Scientist: The target is a plasmid stabilization system protein from Salinisphaera sp., with this sequence: MQAAKLKPYPWKRLWRTFAAGTVVQIEFLRAARAEAREQAAYYQEIEAGLDECFIDELDRILALLSAYPAIGQRIAEDVRRLDLTGFPHAVVYRLEQGRLLILAISHHRRRPGYWRGRLSN

The starting binder is: SEEELDEAVEALVFLIAYIAERQGDGDPEEAFEKYAKKFNDPSAPVRLIFDREKGMLYLIVEEGADAVEVLYRQIQEMLEALAQ

Co-folded model of the target and the binder:
Amino acid sequence: MQAAKLKPYPWKRLWRTFAAGTVVQIEFLRAARAEAREQAAYYQEIEAGLDECFIDELDRILALLSAYPAIGQRIAEDVRRLDLTGFPHAVVYRLEQGRLLILAISHHRRRPGYWRGRLSN
Amino acid sequence: SEEELDEAVEALVFLIAYIAERQGDGDPEEAFEKYAKKFNDPSAPVRLIFDREKGMLYLIVEEGADAVEVLYRQIQEMLEALAQ
Repeated sequence: MQAAKLKPYPWKRLWRTFAAGTVVQIEFLRAARAEAREQAAYYQEIEAGLDECFIDELDRILALLSAYPAIGQRIAEDVRRLDLTGFPHAVVYRLEQGRLLILAISHHRRRPGYWRGRLSN
Repeated sequence: SEEELDEAVEALVFLIAYIAERQGDGDPEEAFEKYAKKFNDPSAPVRLIFDREKGMLYLIVEEGADAVEVLYRQIQEMLEALAQ
């Protein structure tokens, strides 16, 4: 015998949020923008067109985040992350009132939490 | 926490709706119901059941399952599939 918990969600309210189509403005910290640029430059040196693939995937992830900021998993109070597909990076971001602040374009090999010093800016 | 769980459910619901709409299906609720069925696997520790008539979505969580972790893993897998 298995004990399971059932939690109901009123679908119409969830659907109303989706149908509204509201987007949140994205802003980059200077250090995060530098990281994106450095990674695109790295991929350009490795193979023609690979930087474009990286930028396209980043743009896709940012578009999803601007529409639905909660899609990234919470990793600290008010900080979330969402991985890029096909690249070893995550977008680390903070949802603030009225905007989504990109803290890092974090390579998986970087020391966990290295971006924390950016929160005081 | 309950807040994290609610957020994860909303994120998954959004992603299912986003995919369903892009498949070009006509009625958005019908399209959502079709895609939601893949999350109603009776052997899965976390399931979604969509009751269109009552306008309700039910999250079913087996004892001991980390529902937040499972839901975000599913979200990530769906995002990876979309990138193909």

Colleague: Every structure and binding outcome here is a computer prediction, not a measurement.

Scientist: Binder E4, in helix 1, has no stable contact with the target. Does E4M sacrifice binding strength?

Colleague: No, predicted strength is preserved. The methionine only grazes target R74, probably too lightly to matter, so the parent sequence stays.

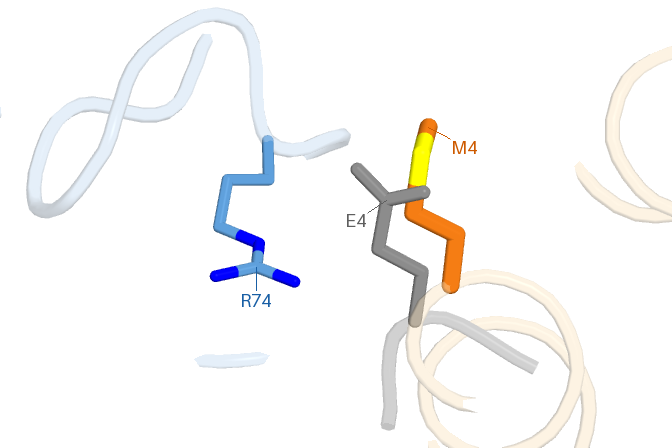
E4M beside target R74, with the old side chain gray, the new one orange and target residues blue. In every panel, a dashed line is a polar contact in that particular model; the text follows the consensus of the predictions, so the two can differ.

Scientist: In the same helix, E7 forms salt bridges with target R74 and R80, E10 rests on target L14, and F14 on target F18 and Y68. Would you keep E7H/E10D/F14L or drop it?

Colleague: Drop it; predicted binding suffers. The binder has no reliable modelled placement. Losing E7's charge or shortening the other side chains could be responsible.

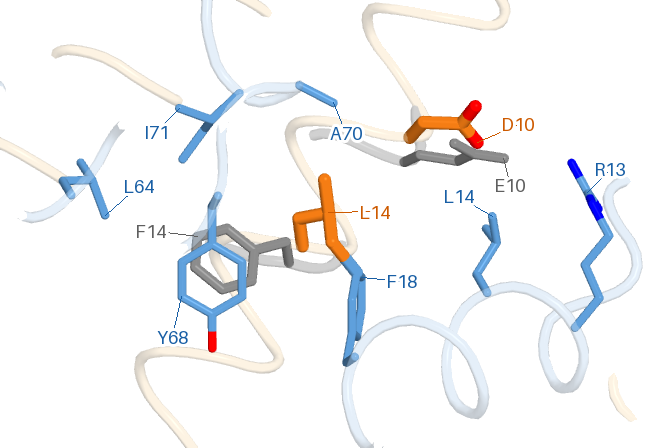
F14L and E10D with target L14, F18, Y68 and nearby residues.

Scientist: F32, in helix 2, lies against target W11. Does F32Y show enhanced affinity over the parent sequence?

Colleague: No, computed affinity is comparable. The tyrosine makes no lasting contact, while binder L79 picks up target L64, which may compensate.

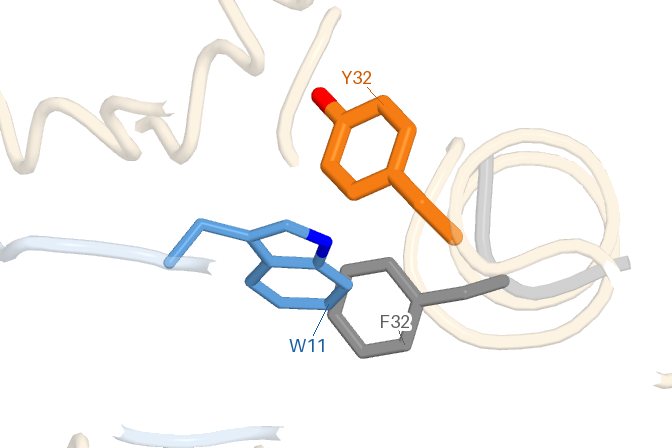
F32Y with target W11.

Scientist: E2 forms a salt bridge with target K7, and L5 brushes target K7 and Y9. L59, in strand 2, pairs its backbone with that K7 and leans on that Y9. Does E2F/L5A/L59F gain or lose affinity?

Colleague: It loses predicted affinity. F2 and A5 make no persistent contact, and F59 only skims target K5 and L6. Losing both the salt bridge and the backbone hydrogen bond probably loosens the hold on the target's strand.

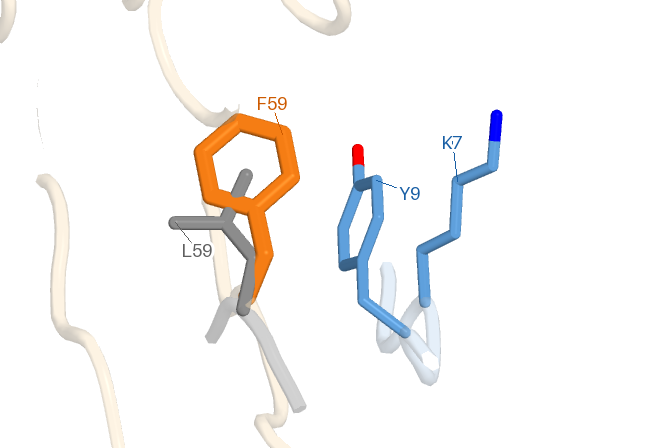
L59F with target K7 and Y9.

Scientist: F14 contacts target F18 and Y68, A20 has no regular partner, and V61 pairs its backbone with target K5. Is F14A/A20I/V61I likely to strengthen binding?

Colleague: Yes, the prediction improves, and this becomes the parent sequence. A14 keeps both partners and adds target I71, I20 reaches target W15, and I61 keeps the pairing. Binder E10 and V13 also meet target F18, though A17 leaves it. Helix 1 may settle better with less bulk at 14 and more at 20, but no mutation can be credited alone.

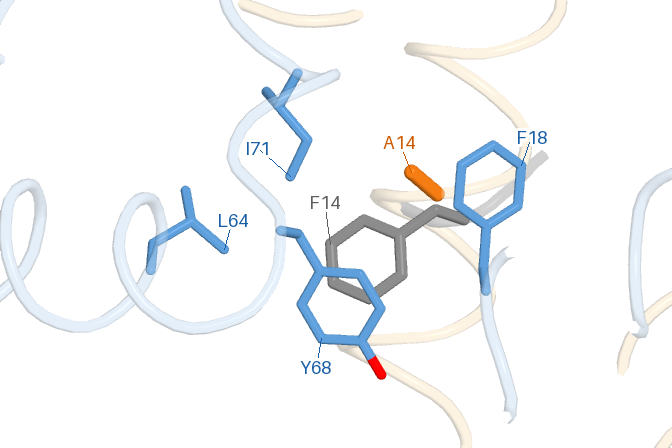
F14A with target F18, L64, Y68 and I71.

Scientist: A17 now touches target W15 and Y68. Does A17Y cost binding strength?

Colleague: No, modelled strength holds. The ring adds target F18 and A19, but those contacts bring no clear benefit, so alanine stays.

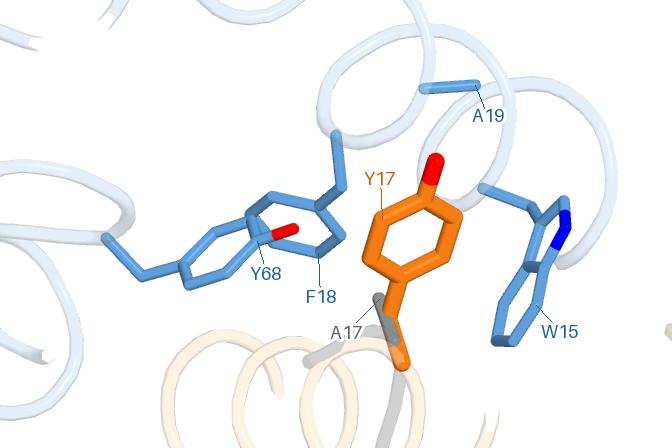
A17Y with target W15, F18, A19 and Y68.

Scientist: E3 grazes target R74, E21 hydrogen-bonds to target Y68, and E29 lies on target W11. Keep or drop E3I/E21P/E29D?

Colleague: Drop it; binding is predicted to suffer. D29 still meets target W11, but I3 and P21 have no stable partners, and binder F32 leaves target W15. Proline cannot make the glutamate's hydrogen bond and may distort helix 1, which could outweigh the packing gained elsewhere.

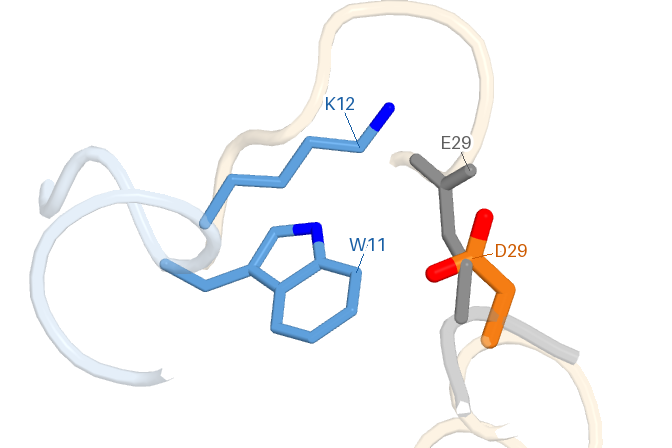
E29D with target W11 and K12.

Scientist: E80, in helix 3, sits against target T85. Does E80T enhance affinity?

Colleague: No, predicted affinity is comparable. Threonine keeps that contact, suggesting it needs no negative charge.

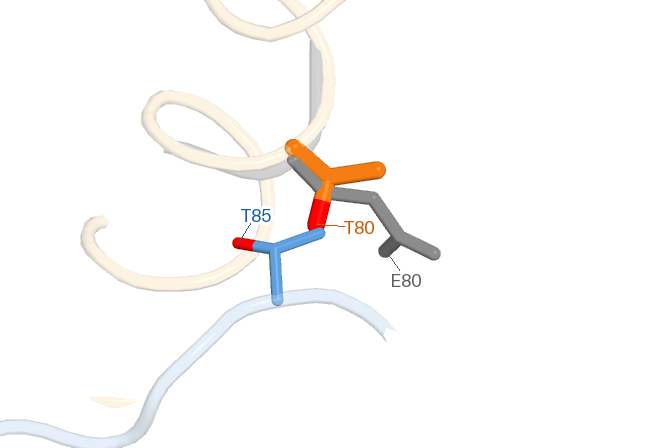
E80T with target T85.

Scientist: L57, in strand 2, makes a backbone hydrogen bond with target Y9. Explain whether L57I gains or loses affinity.

Colleague: Neither; computed affinity is conserved. Isoleucine suits a strand and keeps the bond, while its added contact with target W11 apparently contributes little.

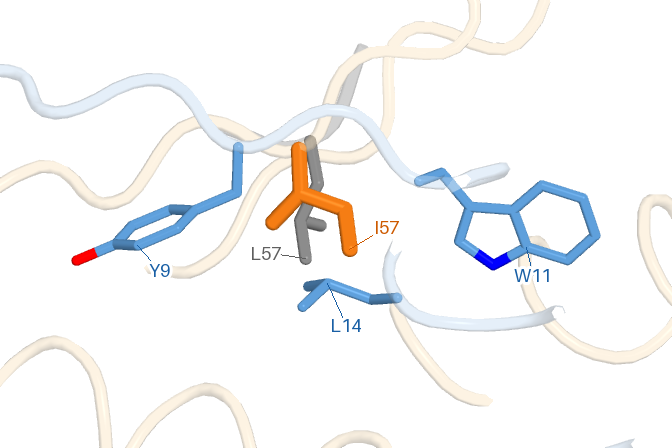
L57I with target Y9, W11 and L14.

Scientist: Y18, in helix 1, nestles against target L64 and Y68. Is Y18K likely to strengthen binding?

Colleague: No, it is predicted to weaken it. Lysine only brushes target Y68, and binder E21 loses its hydrogen bond to that residue, although polar contacts appear elsewhere. A flexible, charged side chain probably covers this hydrophobic patch less well than a ring.

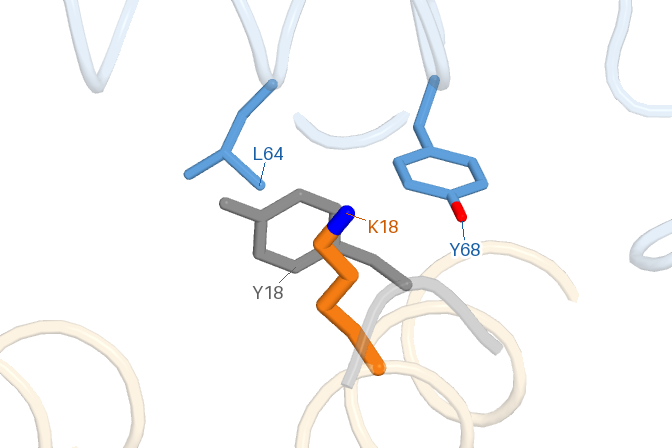
Y18K with target L64 and Y68.

Scientist: E2 forms salt bridges with target K5 and K7, V9 rests on target Y9, and loop residue E63 lightly touches target Q2 and A3. Does E2Q/V9S/E63V sacrifice binding strength?

Colleague: Yes, predicted strength falls sharply, and no dependable binding arrangement emerges. Removing the charge facing the lysines and the hydrophobic cover on the tyrosine could both hurt, though their effects can't be separated.

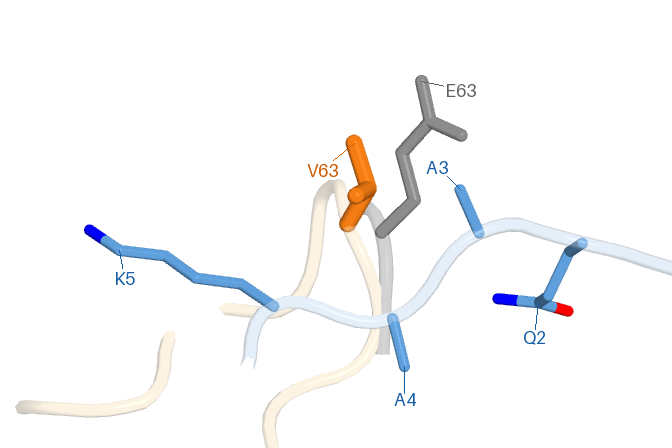
E63V, laid onto the earlier design's pose, with target Q2, A3, A4 and K5.

Scientist: I20 lies against target W15. Would you keep I20M?

Colleague: Either way; predicted binding doesn't shift, so isoleucine stays. Methionine also covers the tryptophan, although binder E10 leaves target F18 and binder F32 leaves target W15. Either hydrophobic side chain seems adequate.

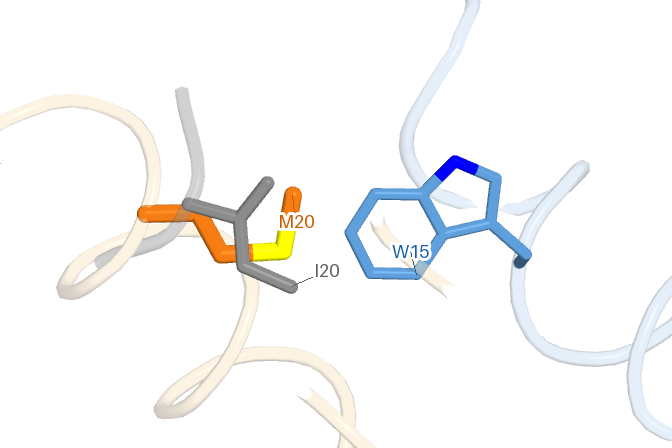
I20M with target W15.

Scientist: Y58, in strand 2, covers target L6 and P8. Does Y58M show enhanced affinity?

Colleague: No, computed affinity is diminished. Methionine touches the same residues, so the contacts alone don't explain it. A flat ring may fit against the proline better.

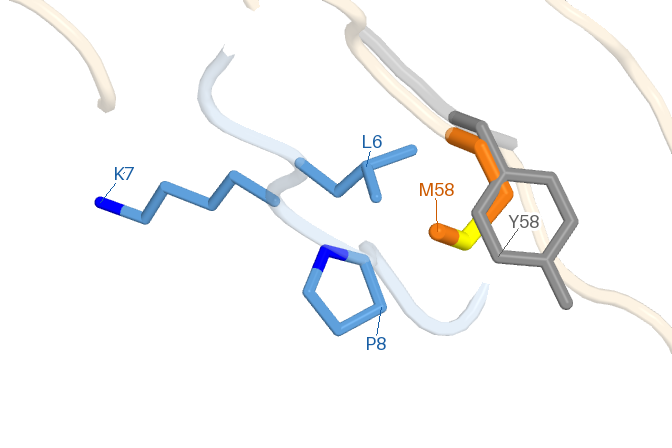
Y58M with target L6, K7 and P8.

Scientist: Nearby, M56 spans target P8, Y9 and P10. Does M56Y gain or lose affinity?

Colleague: Neither, by prediction. Tyrosine spans the same stretch, which seems to accept either large side chain. The parent sequence is unchanged.

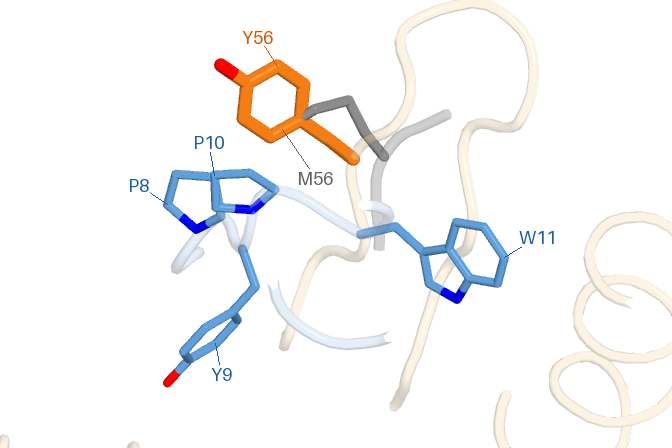
M56Y with target P8, Y9, P10 and W11.

Scientist: I60, further along that strand, contacts target L6. Is I60R likely to strengthen binding?

Colleague: Yes, stronger binding is predicted, and the mutation joins the parent sequence. Arginine keeps target L6 and reaches target A4. No salt bridge appears, so its long hydrocarbon stem may be what helps.

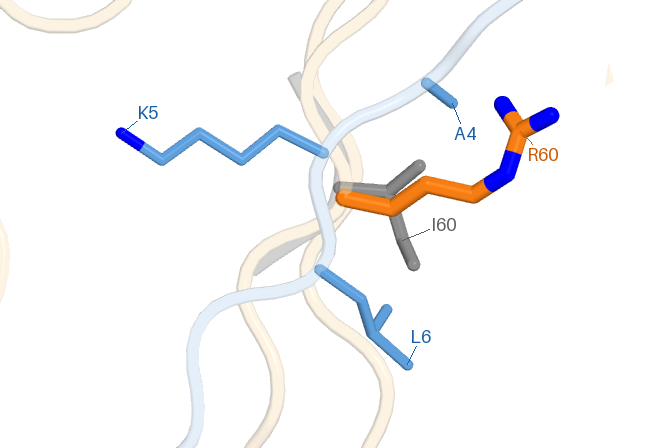
I60R with target A4, K5 and L6.

Scientist: I75, in helix 3, now only skims target I71. Does I75R give up binding strength?

Colleague: No, modelled strength improves, so it is carried forward too. Arginine hydrogen-bonds to the backbone of target I71 and lies against target L82. Binder Q76 bonds to the backbone of target D83, and binder L79 gains target I61 and T85, while binder A83 leaves that threonine. A long side chain with a hydrogen-bonding tip seems to anchor this helix better.

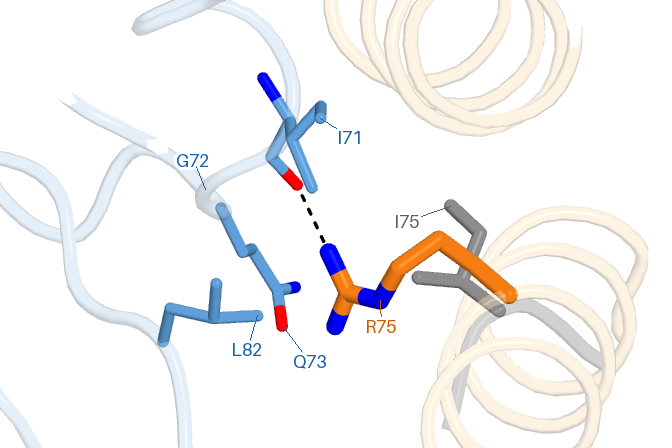
I75R with target I71, G72, Q73 and L82.

Scientist: Y58 still covers target L6 and P8. Keep or drop Y58E?

Colleague: Drop it; predicted binding suffers. Glutamate leaves both and touches target K5 without forming a salt bridge. Together with the methionine variant, this suggests the ring matters.

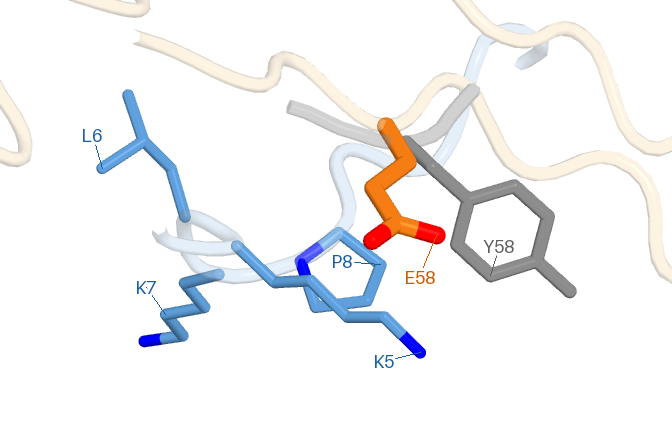
Y58E with target K5, L6, K7 and P8.

Scientist: E7 forms a salt bridge with target R74, F32 contacts target W11 and W15, and E62 grazes target A3 and A4. Does E7D/F32G/E62Q enhance affinity?

Colleague: No, predicted affinity is diminished. D7 keeps the bridge and Q62 still brushes target A4, but G32 loses both tryptophans. Binder E2 also loses its bridge to target K7. Glycine may leave a gap and destabilize helix 2, though it isn't tested alone.

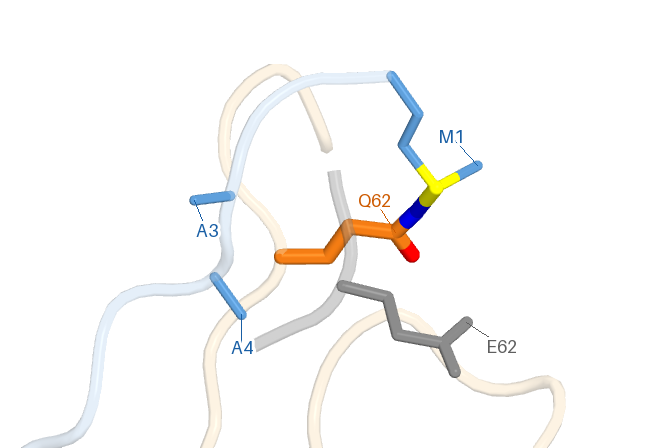
E62Q with target M1, A3 and A4.

Scientist: E10 lightly touches target L14 and F18, A14 sits against target F18 and I71, and L79 against target I61, L82 and T85. Does E10G/A14L/L79E gain or lose affinity?

Colleague: It loses a great deal of predicted affinity. G10 only grazes target F18, while binder L14 adds target Y68 and A70. E79 hardly reaches target L82 and T85, binder R75 leaves that leucine, and binder Q76 loses its hydrogen bond. A charge on a hydrophobic patch, crowding at 14 and a helix-weakening glycine are all plausible causes.

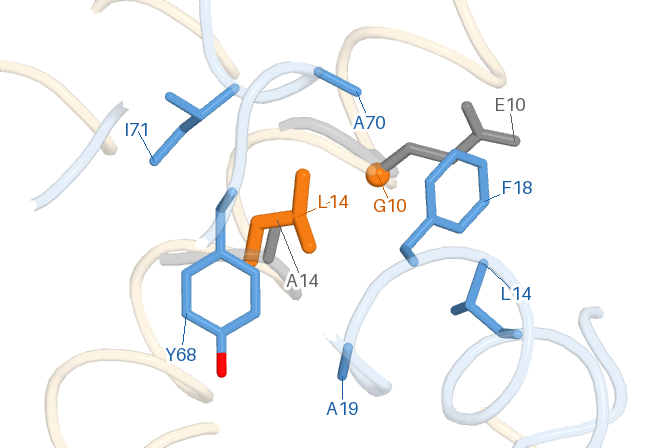
A14L and E10G with target L14, F18, Y68, I71 and nearby residues.

Scientist: Which design is best overall?

Colleague: The one carrying F14A/A20I/I60R/V61I/I75R. Its modelled interface is confident, and its predicted binding is far better than the starting binder's. Its sequence is: SEEELDEAVEALVALIAYIIERQGDGDPEEAFEKYAKKFNDPSAPVRLIFDREKGMLYLRIEEGADAVEVLYRQRQEMLEALAQ

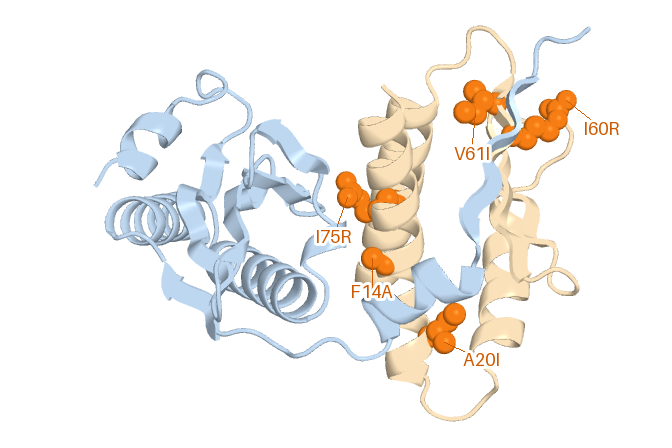
The whole final complex, with the target pale blue, the binder pale orange and side chains that differ from the start as orange spheres.

Scientist: What does this target want from a binder?

Colleague: The predictions favor a strand, binder residues 55 to 63, that pairs its backbone with the target from A3 to W11. On it they favor a large side chain at 56, tyrosine at 58 over target L6 and P8, and arginine at 60.

In helix 1, the best design has acidic residues at 2, 6 and 7 facing target K5, K7 and R74. Its hydrophobic face has alanine at 14, tyrosine at 18 against target L64 and Y68, and isoleucine or methionine at 20 against target W15. Binder F32 meets both target W11 and W15. In helix 3, the predictions favor arginine at 75 reaching the backbone of target I71, with leucine at 79 against target I61 and L82.

They argue against replacing the tyrosines at 18 and 58 with flexible or charged side chains. Less certainly, because these mutations come in groups, they disfavor removing the charge at 2, putting leucine at 14 or glutamate at 79, and placing glycine or proline in the helices.